A nanobody for a ComFB family protein, residue by residue

How does a small binder grip a surface that is part helix and part loop, with charged and oily groups side by side? The target here, a late competence development ComFB family protein from an unclassified Synechococcales organism, poses that problem. Its helices mix glutamates and arginine with leucines and alanines, while the neighbouring loops expose backbone that can make hydrogen bonds. All structures and binding effects below come from computation, and none has been measured in a laboratory.

The target sequence: MAKRAWINVMELLVAEEIERQLGQLAARKASFFKPEEVMTYALNRLAPLYASSARGLEMQESRARQEFAEPVRVAVRQGIAAVERDPLRHSTPIEIPEDENAQRALRVLQSILQNPSLDWDNLPTAVETALNDASQGKVSWRPRSLGRPGGDFDLSTGRRIRSRS

The starting nanobody: QVQLVESGGGLVQPGGSLRLSCAASRSIGGKYRLGWYRQAPGKERESVASHINDDILLYADSVKGRFTISRDNAKNTVYLQMNSLKPEDTAVYYCTTRFRYSRVRSWGQGTQVTVSS

Structure prediction before any mutation:
Amino acid sequence: MAKRAWINVMELLVAEEIERQLGQLAARKASFFKPEEVMTYALNRLAPLYASSARGLEMQESRARQEFAEPVRVAVRQGIAAVERDPLRHSTPIEIPEDENAQRALRVLQSILQNPSLDWDNLPTAVETALNDASQGKVSWRPRSLGRPGGDFDLSTGRRIRSRS
Amino acid sequence: QVQLVESGGGLVQPGGSLRLSCAASRSIGGKYRLGWYRQAPGKERESVASHINDDILLYADSVKGRFTISRDNAKNTVYLQMNSLKPEDTAVYYCTTRFRYSRVRSWGQGTQVTVSS
Repeated sequence: MAKRAWINVMELLVAEEIERQLGQLAARKASFFKPEEVMTYALNRLAPLYASSARGLEMQESRARQEFAEPVRVAVRQGIAAVERDPLRHSTPIEIPEDENAQRALRVLQSILQNPSLDWDNLPTAVETALNDASQGKVSWRPRSLGRPGGDFDLSTGRRIRSRS
Repeated sequence: QVQLVESGGGLVQPGGSLRLSCAASRSIGGKYRLGWYRQAPGKERESVASHINDDILLYADSVKGRFTISRDNAKNTVYLQMNSLKPEDTAVYYCTTRFRYSRVRSWGQGTQVTVSS
């Protein structure tokens, strides 16, 4: 995973305020709240303050505490109230998009190798097996262009290459 | 409170490397923000590296690409790897921690780094 070299300092202030306000509730009531839901609500109501260096972090965090403490307090209070009013709320975490291109590529490889069980853990072995099989003449692969009748693999339908005896 | 002890400072030639260590008296897991500050004689203490969590690392512009902050949770230790050291890196280096949302920081006593021909 690539490390993030920047931060919205309002994340820090909001997290602190969530802990403060939930800590003022009875423990049983506080346990009903998922902090990430309150965090998301509050951050959407606040202007961001970004930092990309250690000095920038120090400066922007200090500025945020001096200038935006009240807006943060209000946004967190409103987030708690919003979450409390919606007990049927569906809380599906936002997936990190990095996997979309990888998942698409994996699905294509599953089709090419005709291996629906292919995953990232077994990919190197599956590729080695396919290359070894091809070098020994056990399988044949054809380009995606399938204009000839009776080709070994039809990518448009996903049908297996019929082995030759 | 977390007690912090720095080590690994010393005298080094320009272009050399040092690795500072900071031993913590208790677990410094994912809820702790970690950092290194430095103070040269006659200058204000400045933030050198900030470890918000394992995914978010920030550095002073003067040390980017040369310094790396890291931690080893099994050893409760924070590190600062310093490469390509320059005379202007000469300072007392301080390790600091705070609970992620706390305004109270713990500080070490510091370790001297001197970069000199």

Residues are numbered sequentially along each chain, not by an antibody scheme. Of the nanobody's three variable loops, CDR2 lies along the target's N-terminal stretch and the region around its Ser52 to Ala54. CDR1 and CDR3 face the helices, where the binder's Arg33 and Arg98 pair with target Glu61, and its Arg103 with target Glu16. Each mutant is compared with the parent sequence, meaning the best design up to that point.

What does R100S+Y101F do in CDR3? Predicted affinity decreases. The binder's Arg100 has no stable partner, and serine only grazes target Glu19. Tyr101 rests against target Ala15, Glu16 and Glu19, whereas phenylalanine, lacking the hydroxyl, keeps only Glu16. The smaller footprint may explain the loss.

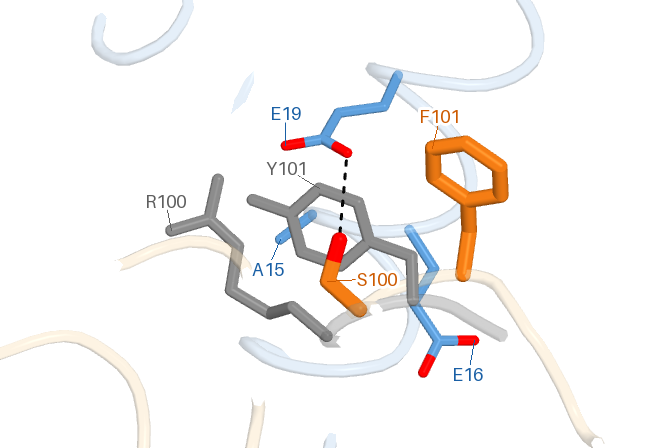
R100S+Y101F near target Ala15, Glu16 and Glu19, with old side chains in gray, new ones in orange and target residues in blue. Here and below, any dashes link polar atoms that lie close in one sampled model; the description keeps to bonds found in a majority of the models.

How does I56D+L57E fare in CDR2? It is a far poorer predicted binder. In the parent, Ile56 lies against target Arg4 and Ile7, while Leu57 touches target Lys3 and shares a backbone hydrogen bond with Arg4. Acids might seem suited to those basic neighbours, but the mutant has no reliable placement. Carboxylates are probably poor replacements for nonpolar packing here.

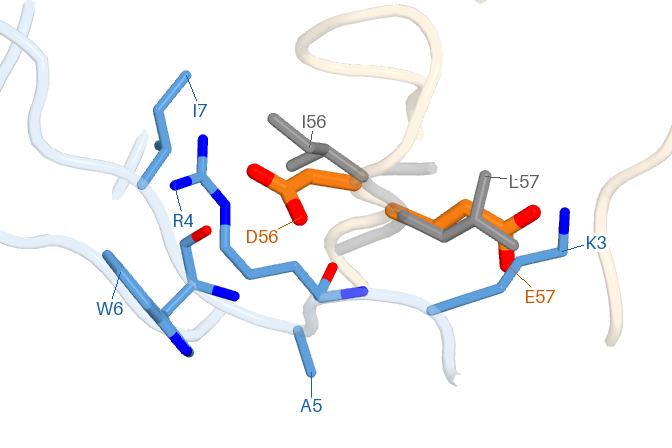
I56D+L57E on the parent's pose, beside target Lys3 through Ile7.

What about L57A+Y101F, spanning CDR2 and CDR3? This scores far below the parent, with no dependable binding geometry. Alanine removes most of the leucine that leans on target Lys3, and the phenylalanine again alters the ring facing target Ala15, Glu16 and Glu19. Both ends of the interface may suffer together.

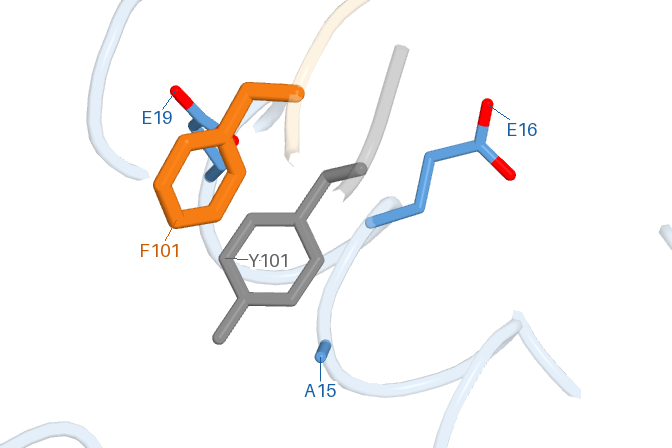
Y101F on the parent's pose, with target Ala15, Glu16 and Glu19.

Where does S50K+L57S, within CDR2, land? Far behind in the prediction, and its position on the target is uncertain. The binder's Ser50 just brushes target Ala54 and Leu57, a nonpolar spot that seems ill suited to a long, charged lysine. Serine at binder position 57 also gives up the leucine that meets target Lys3.

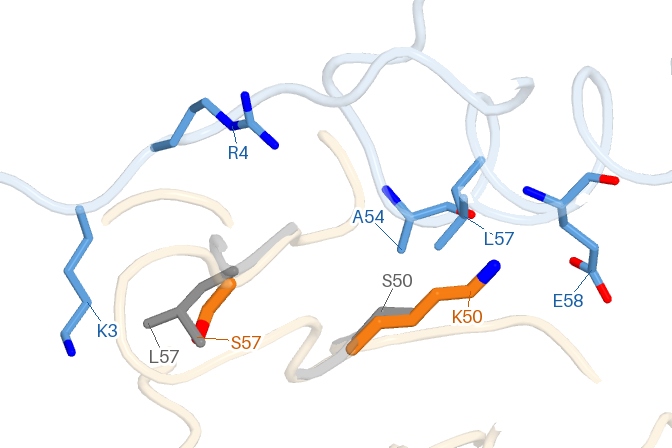
S50K+L57S on the parent's pose, among target Lys3, Arg4, Ala54, Leu57 and Glu58.

What comes of D54S+R103I, in CDR2 and CDR3? A large predicted loss. The binder's Asp54 has a backbone hydrogen bond with target Lys3, and Arg103 forms a salt bridge, a pairing of opposite charges, with target Glu16. Isoleucine cannot make that bridge. It would ease repulsion from target Arg65, yet no convincing complex emerges.

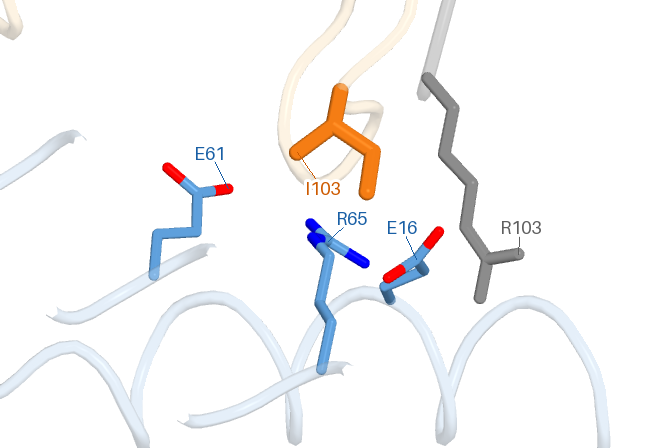
R103I on the parent's pose, near target Glu16, Glu61 and Arg65.

How does CDR3 respond to R98W+R103H? Predicted affinity falls sharply, leaving no trustworthy pose. The two arginines pair with target Glu61 and Glu16 respectively, though both sit near target Arg65. Tryptophan is neutral and histidine mostly so, which suggests that the lost attraction outweighs any relief from repulsion.

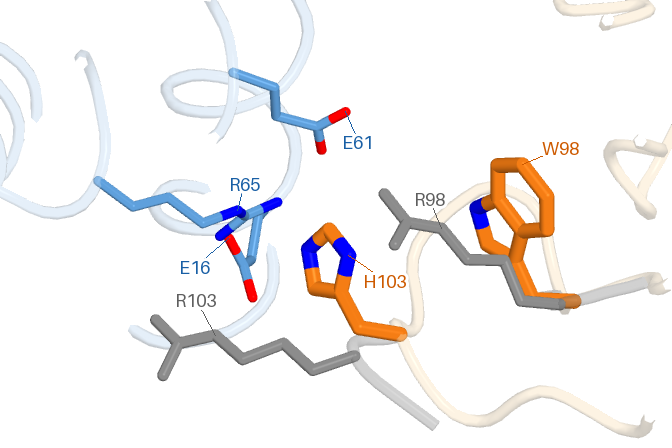
R98W+R103H on the parent's pose, facing target Glu16, Glu61 and Arg65.

What happens with R33Y+Y59T, in CDR1 and CDR2? The mutant scores far lower, and its docking is unresolved. Tyrosine cannot reproduce Arg33's salt bridge to target Glu61. The binder's Tyr59 bonds to target Ala54 backbone to backbone, which threonine could in principle also do, so the missing charge is the likelier culprit.

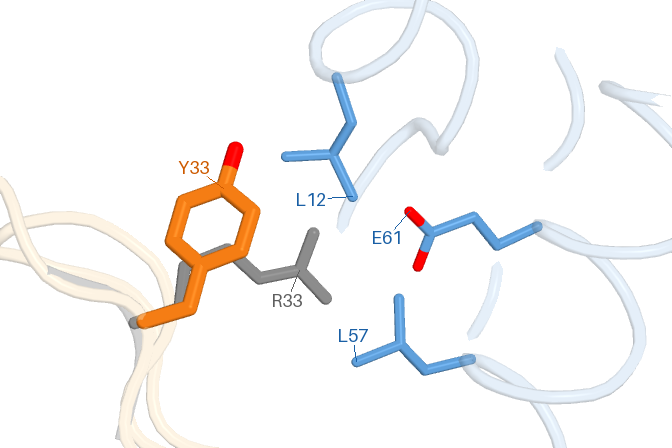
R33Y on the parent's pose, with target Leu12, Leu57 and Glu61.

And R33Y+R98N, in CDR1 and CDR3? It too comes out far behind in the prediction, without a credible pose. Both arginines that pair with target Glu61 become neutral, plausibly leaving that acid against the binder with no countercharge.

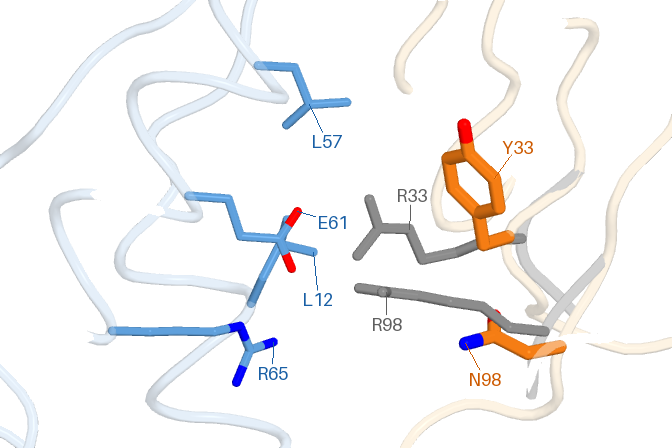
R33Y+R98N on the parent's pose, near target Leu12, Leu57, Glu61 and Arg65.

What does R100Y+Y101A do in CDR3? Predicted affinity increases, and this becomes the parent sequence. The aromatic ring effectively moves back by one position. Where Arg100 was idle, Tyr100 covers target Leu12, Ala15, Glu16 and Glu19. Ala101 leaves the old tyrosine's site to nestle against target Leu12 and Leu13, with a backbone hydrogen bond to target Arg65. The binder's Lys31 and Phe99 now reach target Glu19, and its Arg33 reaches Leu12. The pair seems to seat the loop more closely on the helix, though neither substitution can take the credit alone.

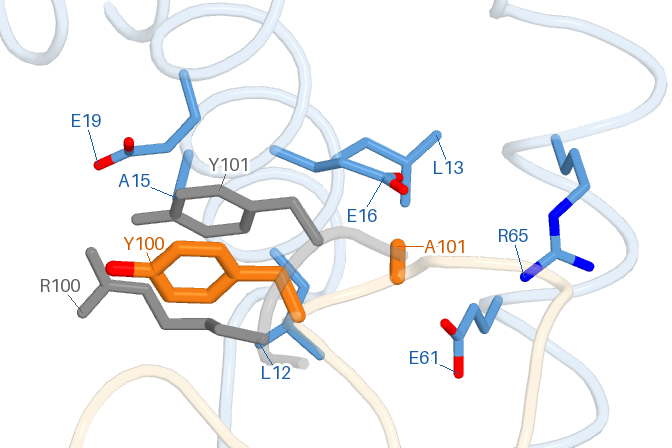
R100Y+Y101A with the earlier binder overlaid on the new pose, beside target Leu12, Leu13, Ala15, Glu16, Glu19, Glu61 and Arg65.

How does I56S+F99L, in CDR2 and CDR3, compare? It is a much poorer predicted binder and adopts a different pose. Ile56 had rested on target Arg4 and Ile7, but serine hydrogen-bonds to target Arg55 instead. Leucine fails to keep Phe99's contact with target Glu19. The larger nonpolar side chains probably help hold the original orientation.

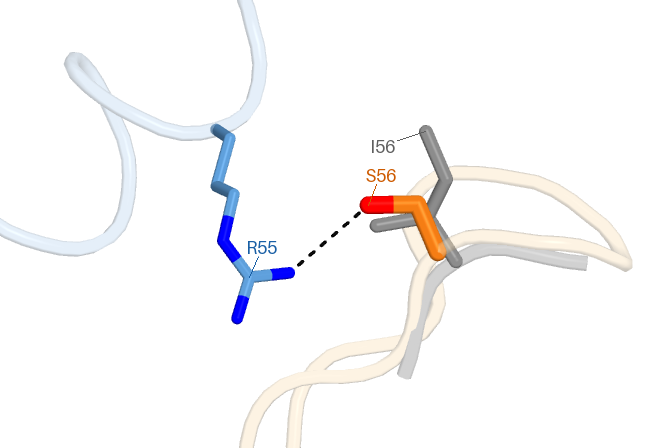
I56S with the earlier binder overlaid on the new pose, next to target Arg55.

What follows from S50T+R98H, in the same two loops? A steep predicted loss. Threonine sits more fully on target Leu57 than serine did, but histidine finds no lasting partner in place of Arg98's bridge to target Glu61. The binder shifts, its Arg33 and Tyr100 leave target Leu12, and its Phe99 leaves Glu19. This suggests that Arg98 helps position CDR3.

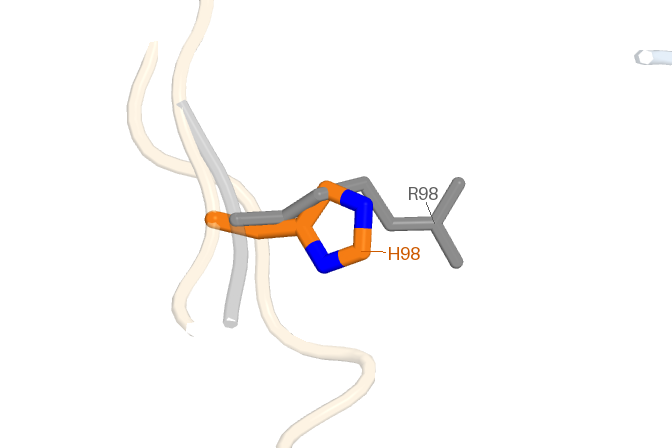
R98H with the earlier binder overlaid on the new pose, and no target residue near enough to draw.

Where does S50V+N53S, within CDR2, land? It comes out ahead in the prediction and is carried forward. Ser50 only skimmed target Leu57, whereas valine's branched hydrocarbon fits against both Ala54 and Leu57. Binder position 53 has no regular contact before or after, so valine is the likelier contributor. The gain comes even though the binder's Leu57 lets go of target Lys3 and Arg4, and its Arg33 of target Leu12.

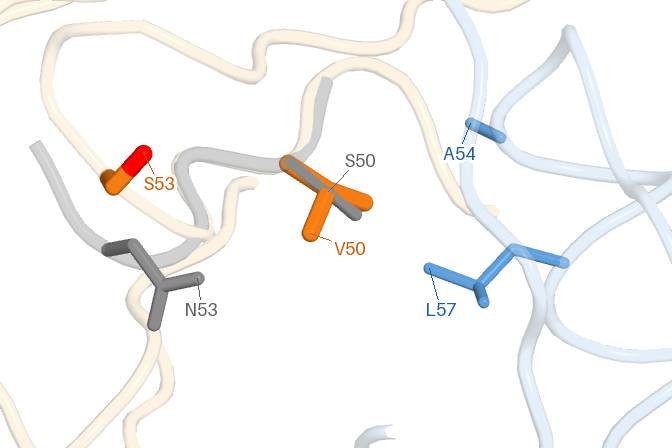
S50V+N53S with the earlier binder overlaid on the new pose, by target Ala54 and Leu57.

What about G30S+R105I, in CDR1 and CDR3? The mutant scores above the parent and replaces it. Neither glycine nor serine at binder position 30 holds on to the target, and isoleucine gives up a salt bridge that Arg105 makes to target Glu58 while adding no contact. The contacts do not explain this predicted gain.

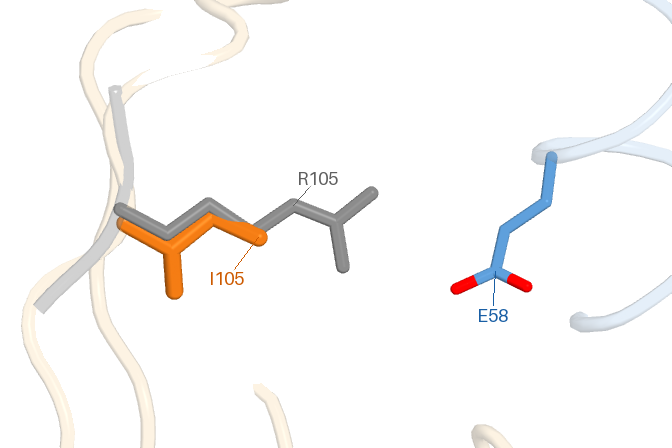
R105I beside target Glu58.

How does CDR2 take D55W+I56Q? Predicted affinity drops a long way, and the complex is poorly defined. The binder's Asp55 touches target Met1 and shares a backbone hydrogen bond with target Arg4, an arrangement that tryptophan might crowd. Glutamine puts a polar group where Ile56 meets target Arg4 and Ile7.

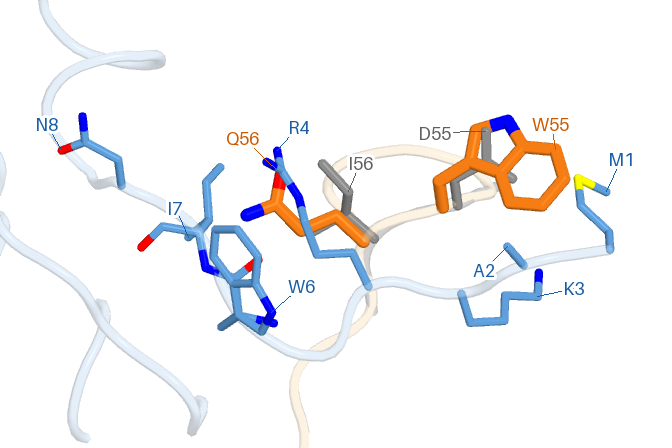
D55W+I56Q on the parent's pose, along target Met1 to Arg4 and Trp6 to Asn8.

What does K31G+L58P do in CDR1 and CDR2? It brings a large predicted loss, with no reliable placement. Glycine erases Lys31's packing and salt bridge with target Glu19. The binder's Leu58 sits among target Ala5, Trp6, Ser52, Ser53 and Leu57, and proline would probably fill that space poorly while constraining the backbone.

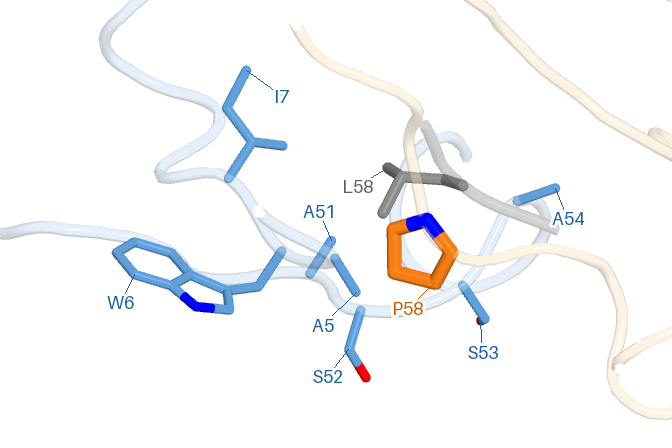
L58P on the parent's pose, with target Ala5 to Ile7 and Ala51 to Ala54.

How does D55L+R103G, in CDR2 and CDR3, fare? It scores far below the parent. Leucine keeps Asp55's contacts with target Met1 and Arg4, but glycine loses Arg103's packing on target Arg65. The binder's Asp54 releases target Lys3, and its Phe99 releases Glu16 and Glu19. Arg98 gains a bridge to target Glu16, while Arg33 nears the like charge of target Arg65. A flexible glycine may be loosening CDR3.

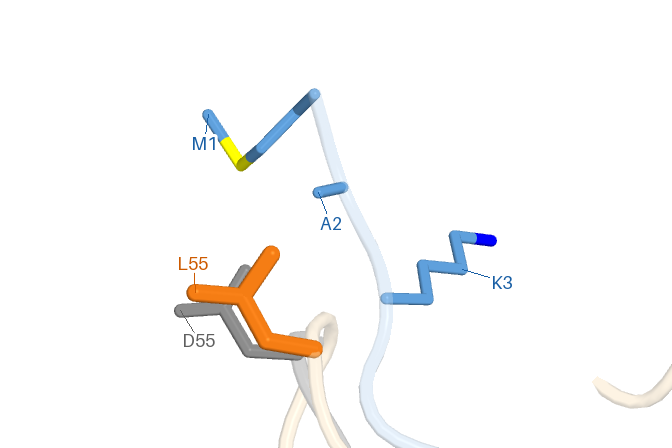
D55L with the earlier binder overlaid on the new pose, near target Met1, Ala2 and Lys3.

What comes of D55F+Y59P in CDR2? Predicted affinity decreases. Phenylalanine leans on target Lys3 rather than Met1, and the backbone bonds from these positions to target Arg4 and Ala54 survive. However, the binder's framework Lys64 loses its hydrogen bond to the backbone of target Ser52, possibly because proline reshapes the nearby chain.

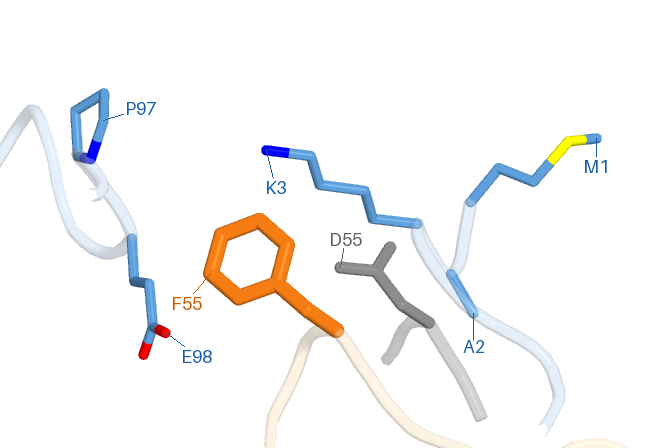
D55F with target Met1, Ala2, Lys3, Pro97 and Glu98.

And L58D+S102T, in CDR2 and CDR3? This is a far poorer predicted binder, for which no pose can be trusted. Aspartate brings a charge into Leu58's niche between target Ala5, Trp6, Ser52, Ser53 and Leu57, where shedding water is probably costly. Threonine adds a methyl group where the binder's Ser102 has a backbone hydrogen bond with target Glu16.

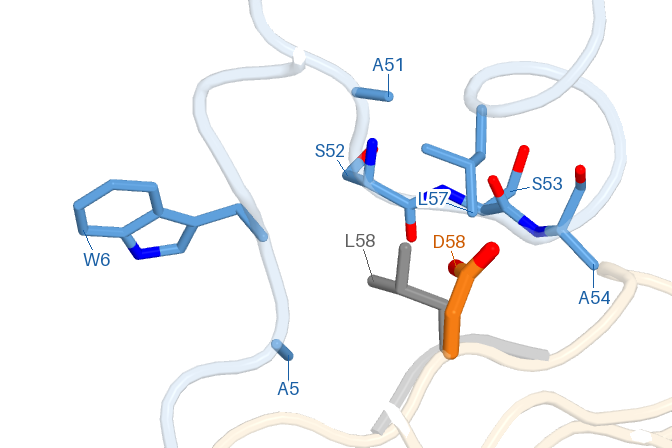
L58D on the parent's pose, among target Ala5, Trp6, Ala51 to Ala54 and Leu57.

The best design overall combines R100Y+Y101A, S50V+N53S and G30S+R105I. It scores far above the starting nanobody in predicted binding, and its interface is modelled with confidence.

The final sequence: QVQLVESGGGLVQPGGSLRLSCAASRSIGSKYRLGWYRQAPGKERESVAVHISDDILLYADSVKGRFTISRDNAKNTVYLQMNSLKPEDTAVYYCTTRFYASRVISWGQGTQVTVSS

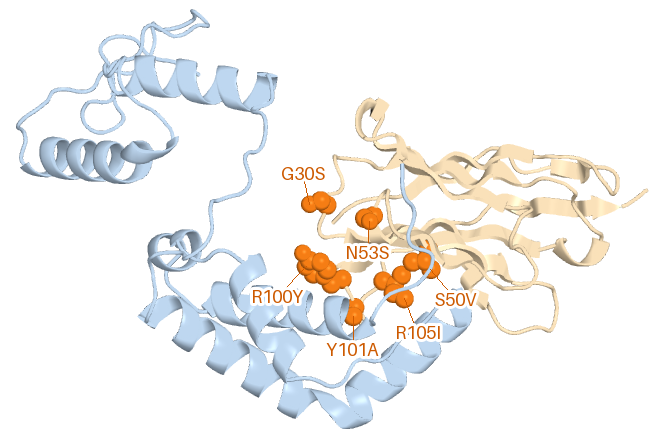
The final complex, with the target in pale blue, the binder in pale orange and side chains that differ from the start as orange spheres.

What does this target want from a binder? Substitutions came in pairs, so single-position preferences are inferences. In CDR2, the predictions favor nonpolar side chains: Val50 against target Ala54 and Leu57, Ile52 against Ile7 and Leu12, Ile56 against Arg4 and Ile7, and Leu58 in the niche beside Trp6. Backbone hydrogen bonds from the binder's Asp54, Asp55 and Tyr59 accompany this packing. From the framework, Lys64 bonds to target Ser52 and Tyr37 to target Glu58.

On the helices, the predictions favor aromatic rings at binder positions 99 and 100, followed by a small Ala101 against target Leu12 and Leu13. They also favor positive charges at Lys31 and Arg33, opposite target Glu19 and Glu61. The binder's Arg98 and Arg103 seem worth keeping although their starting salt bridges are absent from the final model, while Arg105 appears dispensable. The changes to avoid are polar or charged replacements at binder positions 56 to 58, bulky hydrophobic groups at 55, prolines at 58 or 59, and removal of the arginines at 33, 98 and 103.